The starting design was a 93-residue minibinder that lay with its fourth helix across an FHA domain protein from Aphanizomenonaceae. All structures and outcomes here were computed, and none was tested at the bench.

Target sequence: MQIKLISENKLTEEQEEQVFTLPIAIGRDITQFPAVINGETVTPVVLLDSHKQISRFHAQITLENNQLYVEDKSANGTEVNGEKLLKQRRTLNSGDRLAIGNHTITVILIGLTQVSHQKSVVGCVRLHKSCK

Starting binder sequence: NEEERRKREAFRRFLEKAFERFKKVLENGYYDDKDLEKIIDEVEREVKKFDIKEAREFRRALEKIEPQMSIRQIAIDIKFNIVQILKKLEKQQ

Modelled complex:
Amino acid sequence: MQIKLISENKLTEEQEEQVFTLPIAIGRDITQFPAVINGETVTPVVLLDSHKQISRFHAQITLENNQLYVEDKSANGTEVNGEKLLKQRRTLNSGDRLAIGNHTITVILIGLTQVSHQKSVVGCVRLHKSCK
Amino acid sequence: NEEERRKREAFRRFLEKAFERFKKVLENGYYDDKDLEKIIDEVEREVKKFDIKEAREFRRALEKIEPQMSIRQIAIDIKFNIVQILKKLEKQQ
Repeated sequence: MQIKLISENKLTEEQEEQVFTLPIAIGRDITQFPAVINGETVTPVVLLDSHKQISRFHAQITLENNQLYVEDKSANGTEVNGEKLLKQRRTLNSGDRLAIGNHTITVILIGLTQVSHQKSVVGCVRLHKSCK
Repeated sequence: NEEERRKREAFRRFLEKAFERFKKVLENGYYDDKDLEKIIDEVEREVKKFDIKEAREFRRALEKIEPQMSIRQIAIDIKFNIVQILKKLEKQQ
């Protein structure tokens, strides 16, 4: 299962849009991320943090029984649609907005079926350059 | 045996060097995608020269990286996998 993160860094005004395989770990230092969450391999999401407002391992997003969850692991908390979450977990819906440090992140749930369509068009795994 | 230890140590040094190369580029305020592509290609090519369990595990992890990710995210995923393998190699000492 995948999600799209649409992120904006309020300090630099840089925006990024990228798709990630769940579960994800979010923070500024990948060496502090868990390798596995709920028996599944973690995809790392790194946020640049010039003012140390983001914890090394700040939050995680999981899919459990077809429901998205965010869990805060940080010192300063994660905002979810303007509500502060500190060391707790809660449900997420597609389109919810997270605030982590100076980053605003919109979370959009994407089904696995959409990825299989791209596979037929793009074809090549960059790392192997093989298509199939 | 001592040959296996030498192979693991050689692989550990290879991974540490690769980690630092990715780190230096990713921490640069400006970089070209080609800088990361060069490192990625070299890592993919060189890891095949190691005949140990951890190198095969690392290669399998790299095969799972989503092909439509940005070059930056691919480099971050590789760097993350380097960390995980280094931790396994550390436990064997």

On binder helix 4, Phe80 sat among target Ile30, Phe33, Ala35, Val42 and Pro44, while Gln73 and Ile76 rested on neighboring target strands. Binder Glu44 and Ile65 met target Leu127. Each trial was made from, and compared with, the best design so far, called the reference.

Trial 1 was Met69→Gln/Asn81→Phe. Met69, in a binder loop, had grazed target Gln18, Val19, Phe20 and Thr43, while Asn81 on helix 4 had no lasting target contact. The variant was superior by the score and became the reference. Gln69 only brushed target Gln18, Phe81 made no stable contact, and binder Glu44 lost its hydrogen bond to the target Leu127 backbone. These contacts did not explain the gain, and neither replacement could be credited alone.

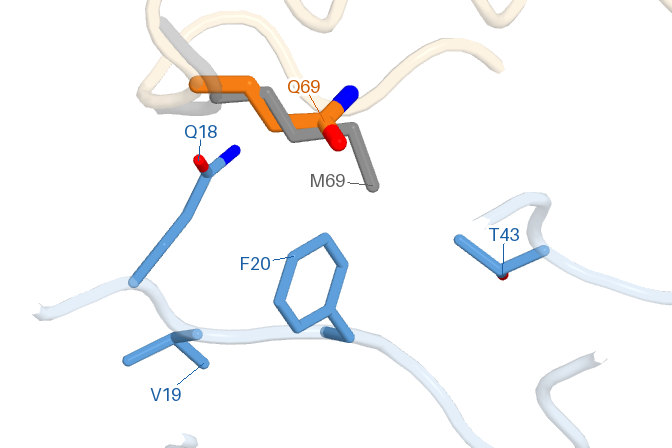
Met69→Gln, with the old side chain in gray, the new one in orange, and target Gln18, Val19, Phe20 and Thr43 in blue. In every panel, a dashed line is a polar contact in that particular model; a bond that most other predictions lack is treated as absent in the text.

Trial 2 combined Glu44→Arg/Lys64→Ser. Glu44 on helix 2 had leaned on target Leu127, and Lys64 on helix 3 had skimmed target Val122. Predicted binding was weaker. The binder shifted, and neither new residue held a contact. Loosening near target Leu127 may have contributed, though the two effects could not be separated.

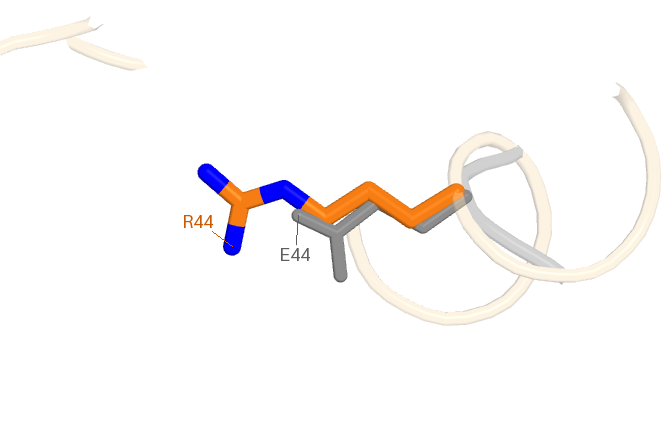
Glu44→Arg, with the old binder laid onto the new pose and no target residue near enough to draw.

In trial 3, Glu63→Ala/Arg72→Met altered a helix 3 residue that grazed target Val122 and Val125 and a helix 4 residue that grazed target Val46 and Leu48. The result was far inferior by the score, and the binder could not be placed reliably. Such faint contacts hardly explained this, although removing two charges might have disturbed the binder itself.

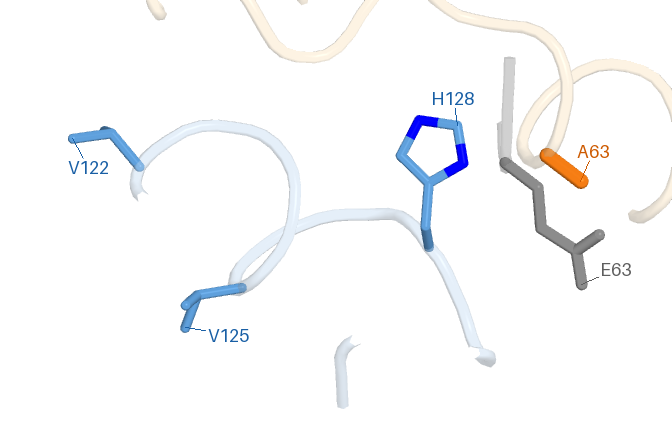
Glu63→Ala beside target Val122, Val125 and His128.

Trial 4, Glu37→Arg, reversed the charge of a helix 2 residue lying against target His128. It was predicted to bind more weakly. Arg37 lost the contact and the pose moved, perhaps because a carboxylate suited the histidine better than a positive side chain did.

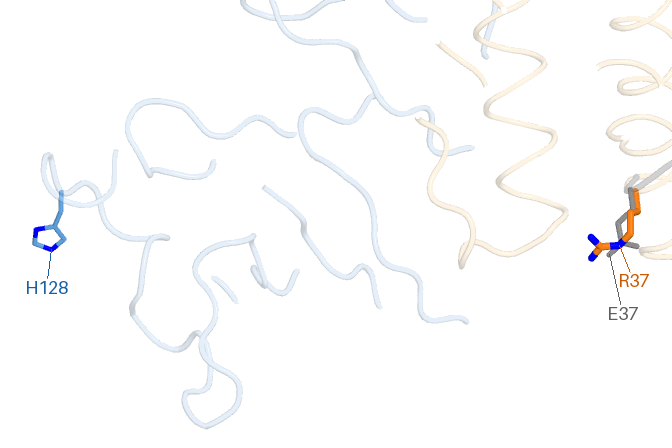
Glu37→Arg near target His128.

Trial 5 made the replacement Asp77→Thr on helix 4, where the aspartate lightly touched target Pro44. This design was predicted to bind more tightly and became the reference. Thr77 touched the proline just as lightly, so no new contact accounted for the gain. A neutral side chain may have been less costly to shield from water beside the nonpolar ring.

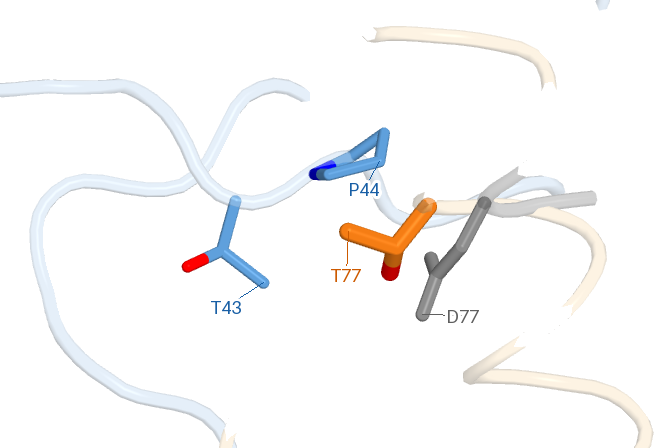
Asp77→Thr beside target Thr43 and Pro44.

Trial 6, Asp35→Glu, lengthened a helix 2 residue with no regular target contact. The score was essentially unchanged, and the reference stood. Glu35 also stayed clear of the target, as might be expected for so conservative a change, though binder Glu37 now rested on target Leu127.

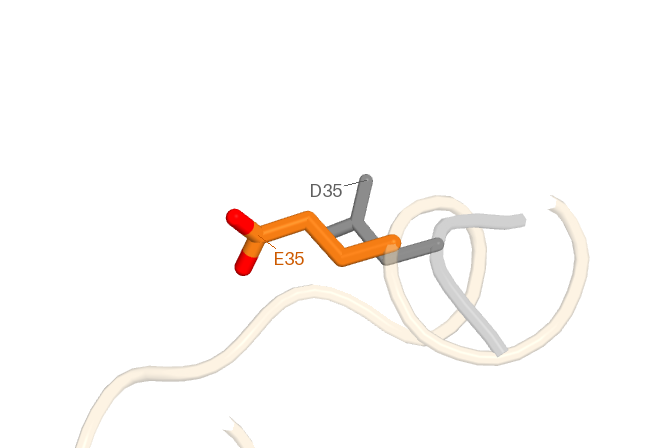
Asp35→Glu, with no target residue within drawing range.

Trial 7 was Ile74→Met, at a helix 4 position that made no persistent contact with the target. The variant ranked inferior by the score. Met74 reached target Leu127 and His128, but the binder moved. The added contacts may have come at the expense of the fit elsewhere.

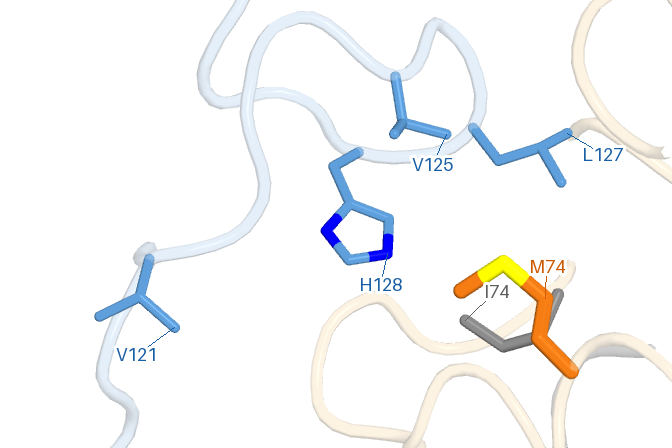
Ile74→Met with target Val121, Val125, Leu127 and His128.

Trial 8 took Glu44→Arg alone. In the current reference, Glu44 only brushed target Gly123. Predicted binding stayed about level, and the replacement was not kept. Arg44 made no lasting contact, the pose shifted, and binder Glu66 gained a hydrogen bond to target Gln2. Arginine was therefore tolerated here, although the changed reference meant this could not pin the loss in trial 2 on Ser64.

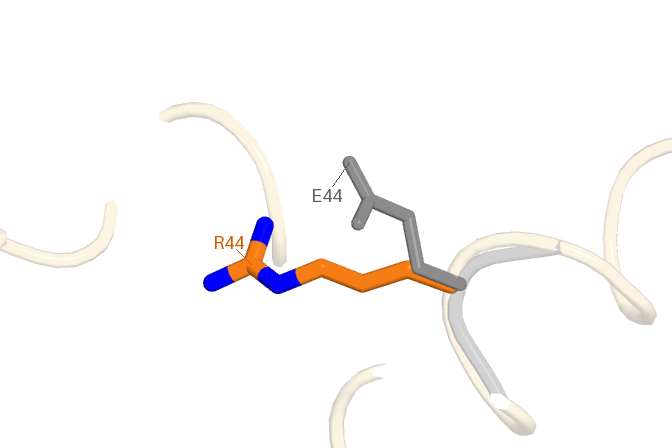
Glu44→Arg, with the old binder overlaid on the new pose and no target residue close enough to show.

In trial 9, Lys87→Tyr replaced a helix 4 residue that hydrogen-bonded to the backbone of target Thr31. Binding was predicted to be weaker. Tyr87 bonded to the same backbone, so the contacts left the loss unexplained. A flexible, charged lysine may have suited this site better than a rigid ring.

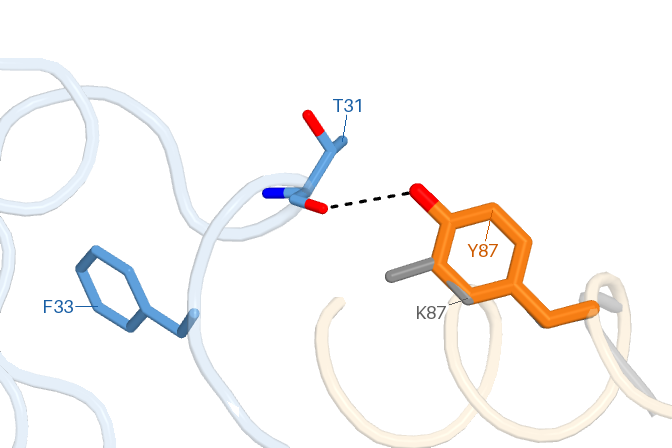
Lys87→Tyr beside target Thr31 and Phe33.

Trial 10 joined Ile65→Tyr/Ile74→Leu/Lys87→Val. Neither isoleucine, in the loop or on helix 4, held a contact in the reference, whereas Lys87 had its bond to target Thr31. The combination was far inferior by the score. In a shifted pose, Tyr65 hydrogen-bonded to the target Val42 backbone and lay on target Thr43, and Leu74 grazed target Leu127. Val87, which has no polar side-chain group, lost the bond, and binder Val83 also left target Thr31. Releasing that end of the helix was a plausible cause, though no replacement was isolated.

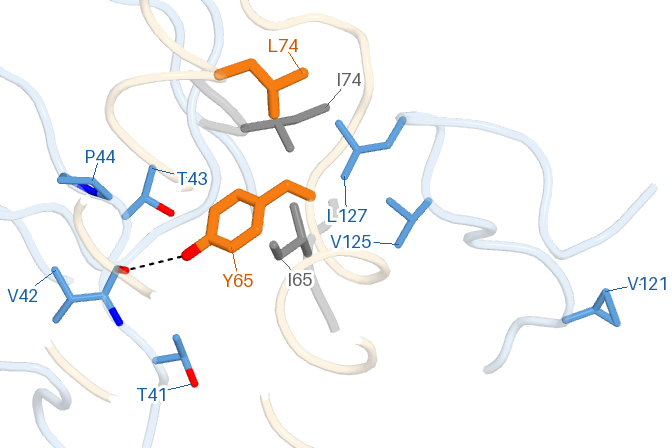
Ile65→Tyr and Ile74→Leu with target Thr41, Val42, Thr43, Pro44, Val121, Val125 and Leu127.

Trial 11 was Ile71→Leu/Phe80→Ala, both on helix 4. Ile71 had no stable target contact, while Phe80 nestled among target Ile30, Phe33, Val42 and Pro44. The variant was predicted to bind far more weakly, and no dependable pose emerged. Cutting the ring to a methyl group probably left the hydrophobic patch unfilled, although Leu71 could have contributed.

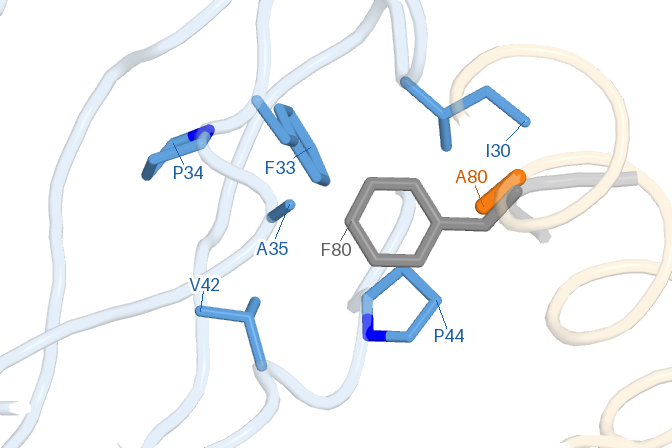
Phe80→Ala, with the variant laid onto the earlier pose among target Ile30, Phe33, Pro34, Ala35, Val42 and Pro44.

Trial 12 paired Ile40→Ser/Thr77→Ala. Ile40 on helix 2 had no consistent target contact, and Thr77 skimmed target Pro44. By the score, the pair was inferior. The binder moved, with Ser40 still out of contact and Ala77 still grazing the proline. Smaller side chains might have weakened the binder's own packing, but the contacts gave no clear reason.

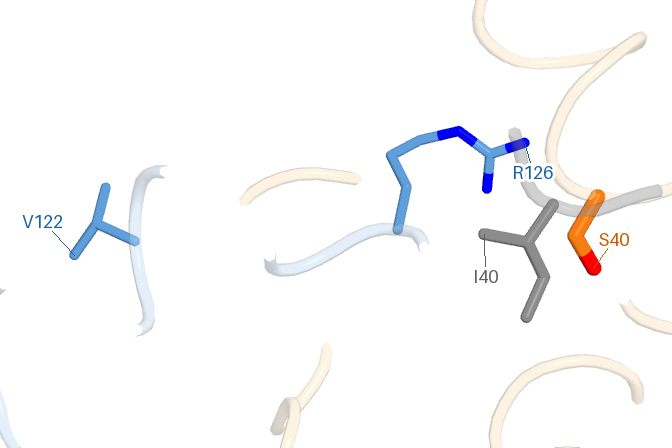
Ile40→Ser near target Val122 and Arg126.

Trial 13, Val83→Thr, put a hydroxyl on a helix 4 residue that rested against target Thr31. The score scarcely moved, and the reference was retained. In a shifted pose, Thr83 and binder Lys87 both let go of target Thr31, and binder Ile76 left target Pro44. Meanwhile binder Glu66 bonded to target Gln2 and lay on target Val19, with which binder Gln68 formed a backbone-to-backbone hydrogen bond. The gains apparently offset the losses.

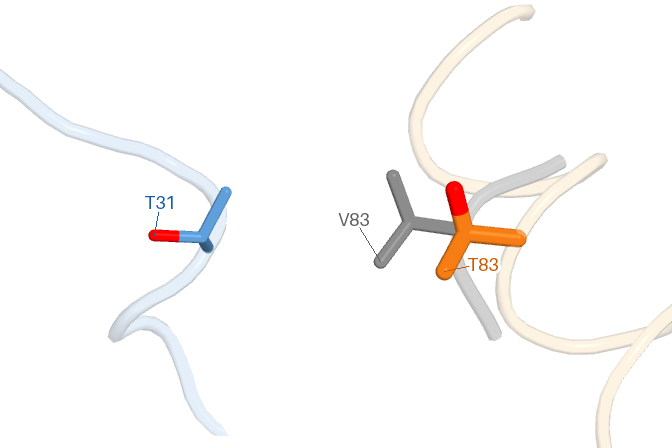
Val83→Thr beside target Thr31.

Trial 14 was Phe80→His, at the ring seated among target Ile30, Phe33, Val42 and Pro44. Weaker binding was predicted. His80 stayed on target Val42 and Pro44 and hydrogen-bonded to the target Pro34 backbone, but lost target Ile30 and Phe33. The smaller, polar ring seemed to cover too little of the patch for one bond to compensate.

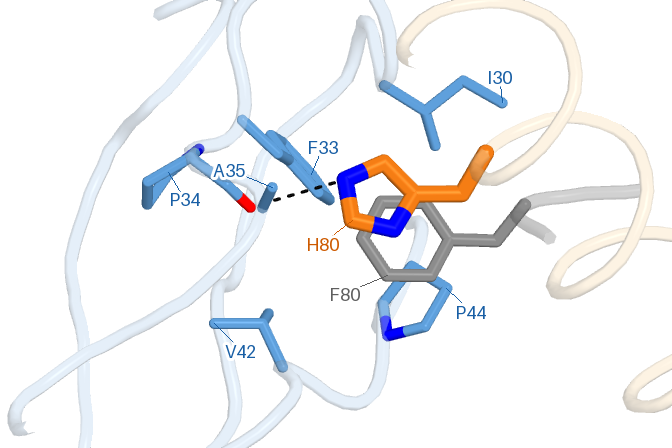
Phe80→His among target Ile30, Phe33, Pro34, Ala35, Val42 and Pro44.

Trial 15 combined Glu66→Tyr/Gln73→Thr/Gln84→Met. Loop residue Glu66 had brushed target Gln2, Thr21 and Thr113. On helix 4, Gln73 had lain on target Gln18 and Phe20 while bonding to the target Pro44 backbone, and Gln84 had rested on target Ala35. This variant proved far inferior by the score. The pose changed, with Tyr66 against target Gln2 and Met84 still on target Ala35. Thr73 made only a hydrogen bond to target Gln18. Threonine was probably too short to bridge the strands, though the other replacements may have shared the blame.

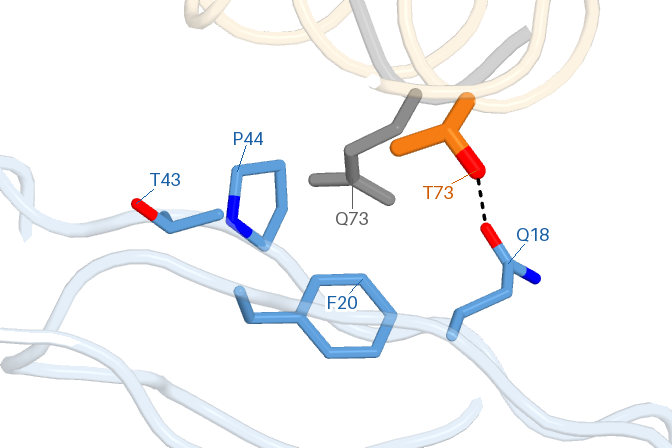
Gln73→Thr with target Gln18, Phe20, Thr43 and Pro44.

In trial 16, Phe80→Leu put an aliphatic side chain in place of the ring that met target Ile30, Phe33, Val42 and Pro44. Predicted binding was far weaker, and the binder found no reliable placement. Hydrophobicity alone seemed insufficient. Since histidine had fared less badly, a flat aromatic shape probably mattered too.

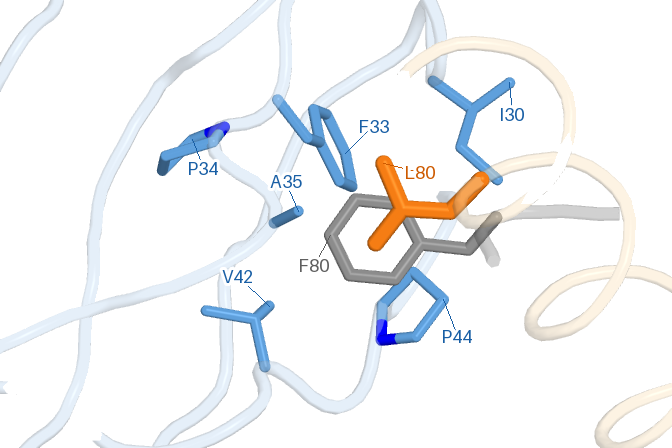
Phe80→Leu among target Ile30, Phe33, Pro34, Ala35, Val42 and Pro44.

Trial 17 was Glu63→Gln/Gln73→Glu. Glu63 now had no lasting target contact, while Gln73 touched target Gln18 and Phe20 and bonded to the target Pro44 backbone. The design was far inferior by the score and had no trustworthy pose. Glutamate lacks the amide hydrogens to donate to a backbone carbonyl, which could explain the loss. However, Glu63 had also been replaced in the heavy loss of trial 3, so its role remained open.

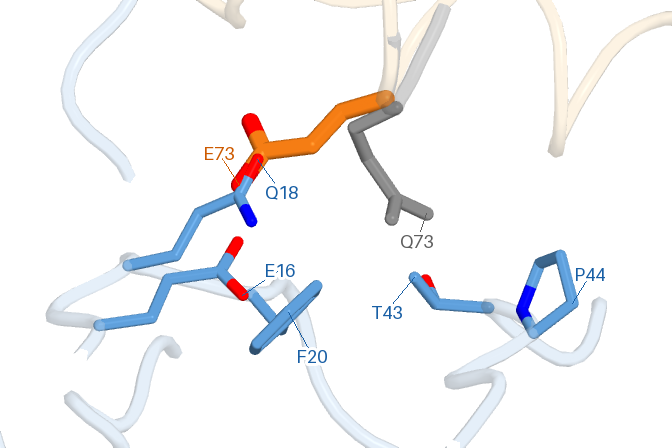
Gln73→Glu, with the variant laid onto the earlier pose beside target Glu16, Gln18, Phe20, Thr43 and Pro44.

Trial 18 brought together Glu66→Asn/Lys79→Ala/Gln84→Thr. Glu66 had grazed target Gln2, Thr21 and Thr113, while on helix 4 Lys79 lay against target Ile30 and Gln84 against target Ala35. Tighter binding was predicted, and the variant became the reference. Asn66, Ala79 and Thr84 only skimmed target Val115, Ile30 and Ala35, respectively. The binder shifted, bringing its Phe19 onto target Thr31 and letting its Gln69 hydrogen-bond to the target Val19 backbone. The shorter side chains may together have allowed a better seating.

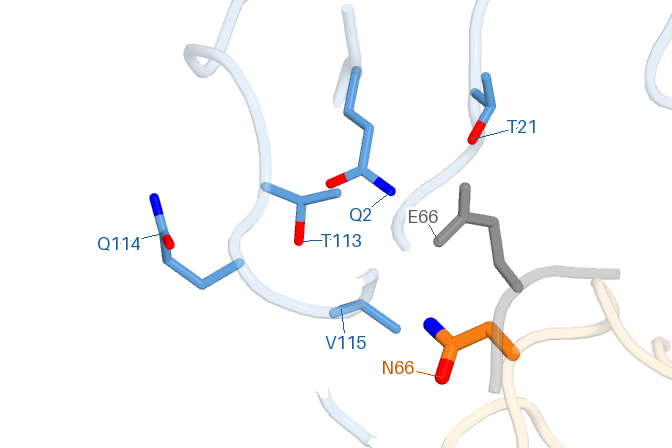
Glu66→Asn with target Gln2, Thr21, Thr113, Gln114 and Val115.

Trial 19 was Ala10→Glu/Tyr30→Gly/Lys34→Ser, in helix 1, a loop and helix 2, all without regular target contact. It was comparable by the score and was not carried forward. The new residues also stayed off the target, which probably explained the tolerance. The pose moved, with binder Ile40 and Asp41 meeting target Val122 and binder Glu44 bonding to target Ser120, to no net benefit.

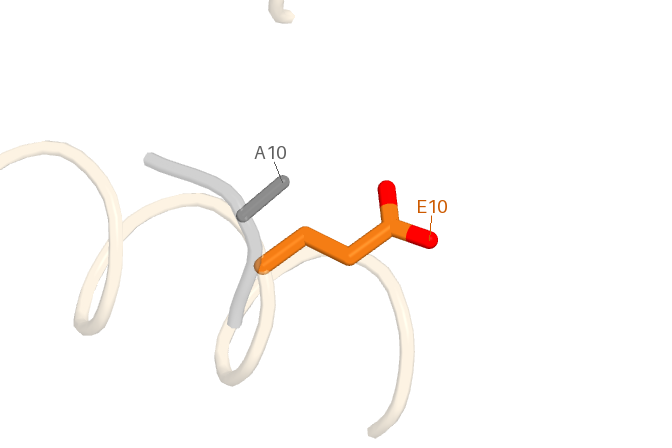
Ala10→Glu, with no target residue near enough to appear.

The best design overall was that of trial 18, carrying Glu66→Asn/Met69→Gln/Asp77→Thr/Lys79→Ala/Asn81→Phe/Gln84→Thr. It was predicted to bind far more tightly than the start, and its interface was modelled with confidence.

Final binder sequence: NEEERRKREAFRRFLEKAFERFKKVLENGYYDDKDLEKIIDEVEREVKKFDIKEAREFRRALEKINPQQSIRQIAITIAFFIVTILKKLEKQQ

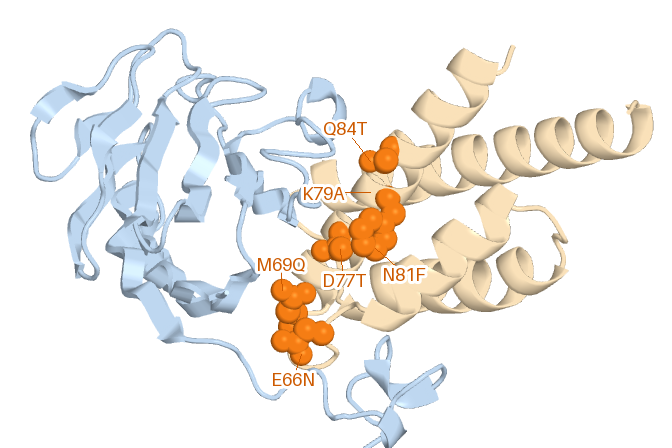
The final complex, with the target in pale blue, the binder in pale orange, and side chains that differ from the start as orange spheres.

The predictions favored a binder built around helix 4, above all with phenylalanine at position 80 covering target Ile30, Phe33, Ala35, Val42 and Pro44. Binder Ile76 added nonpolar contact with target Pro44 and Val46. Glutamine was favored at 73, lying on target Gln18 and Phe20 and bonding to the target Pro44 backbone, though it was never replaced alone. Binder Phe19, Val83 and Lys87 held target Thr31, with lysine preferred to tyrosine at 87 and threonine tolerated at 83. Binder Gln69 and Leu62 added hydrogen bonds to target Val19 and Arg126, and binder Ile40, Glu44 and Ile65 gathered around target Leu127.

At the margins, the predictions preferred threonine to aspartate at binder position 77 and, as a group, shorter neutral side chains at 66, 79 and 84. They argued against smaller or non-aromatic residues at 80, arginine at 37 and methionine at 74, and less certainly against shortening or charging Gln73 or disturbing Glu63. Extra contacts alone did not ensure tighter predicted binding.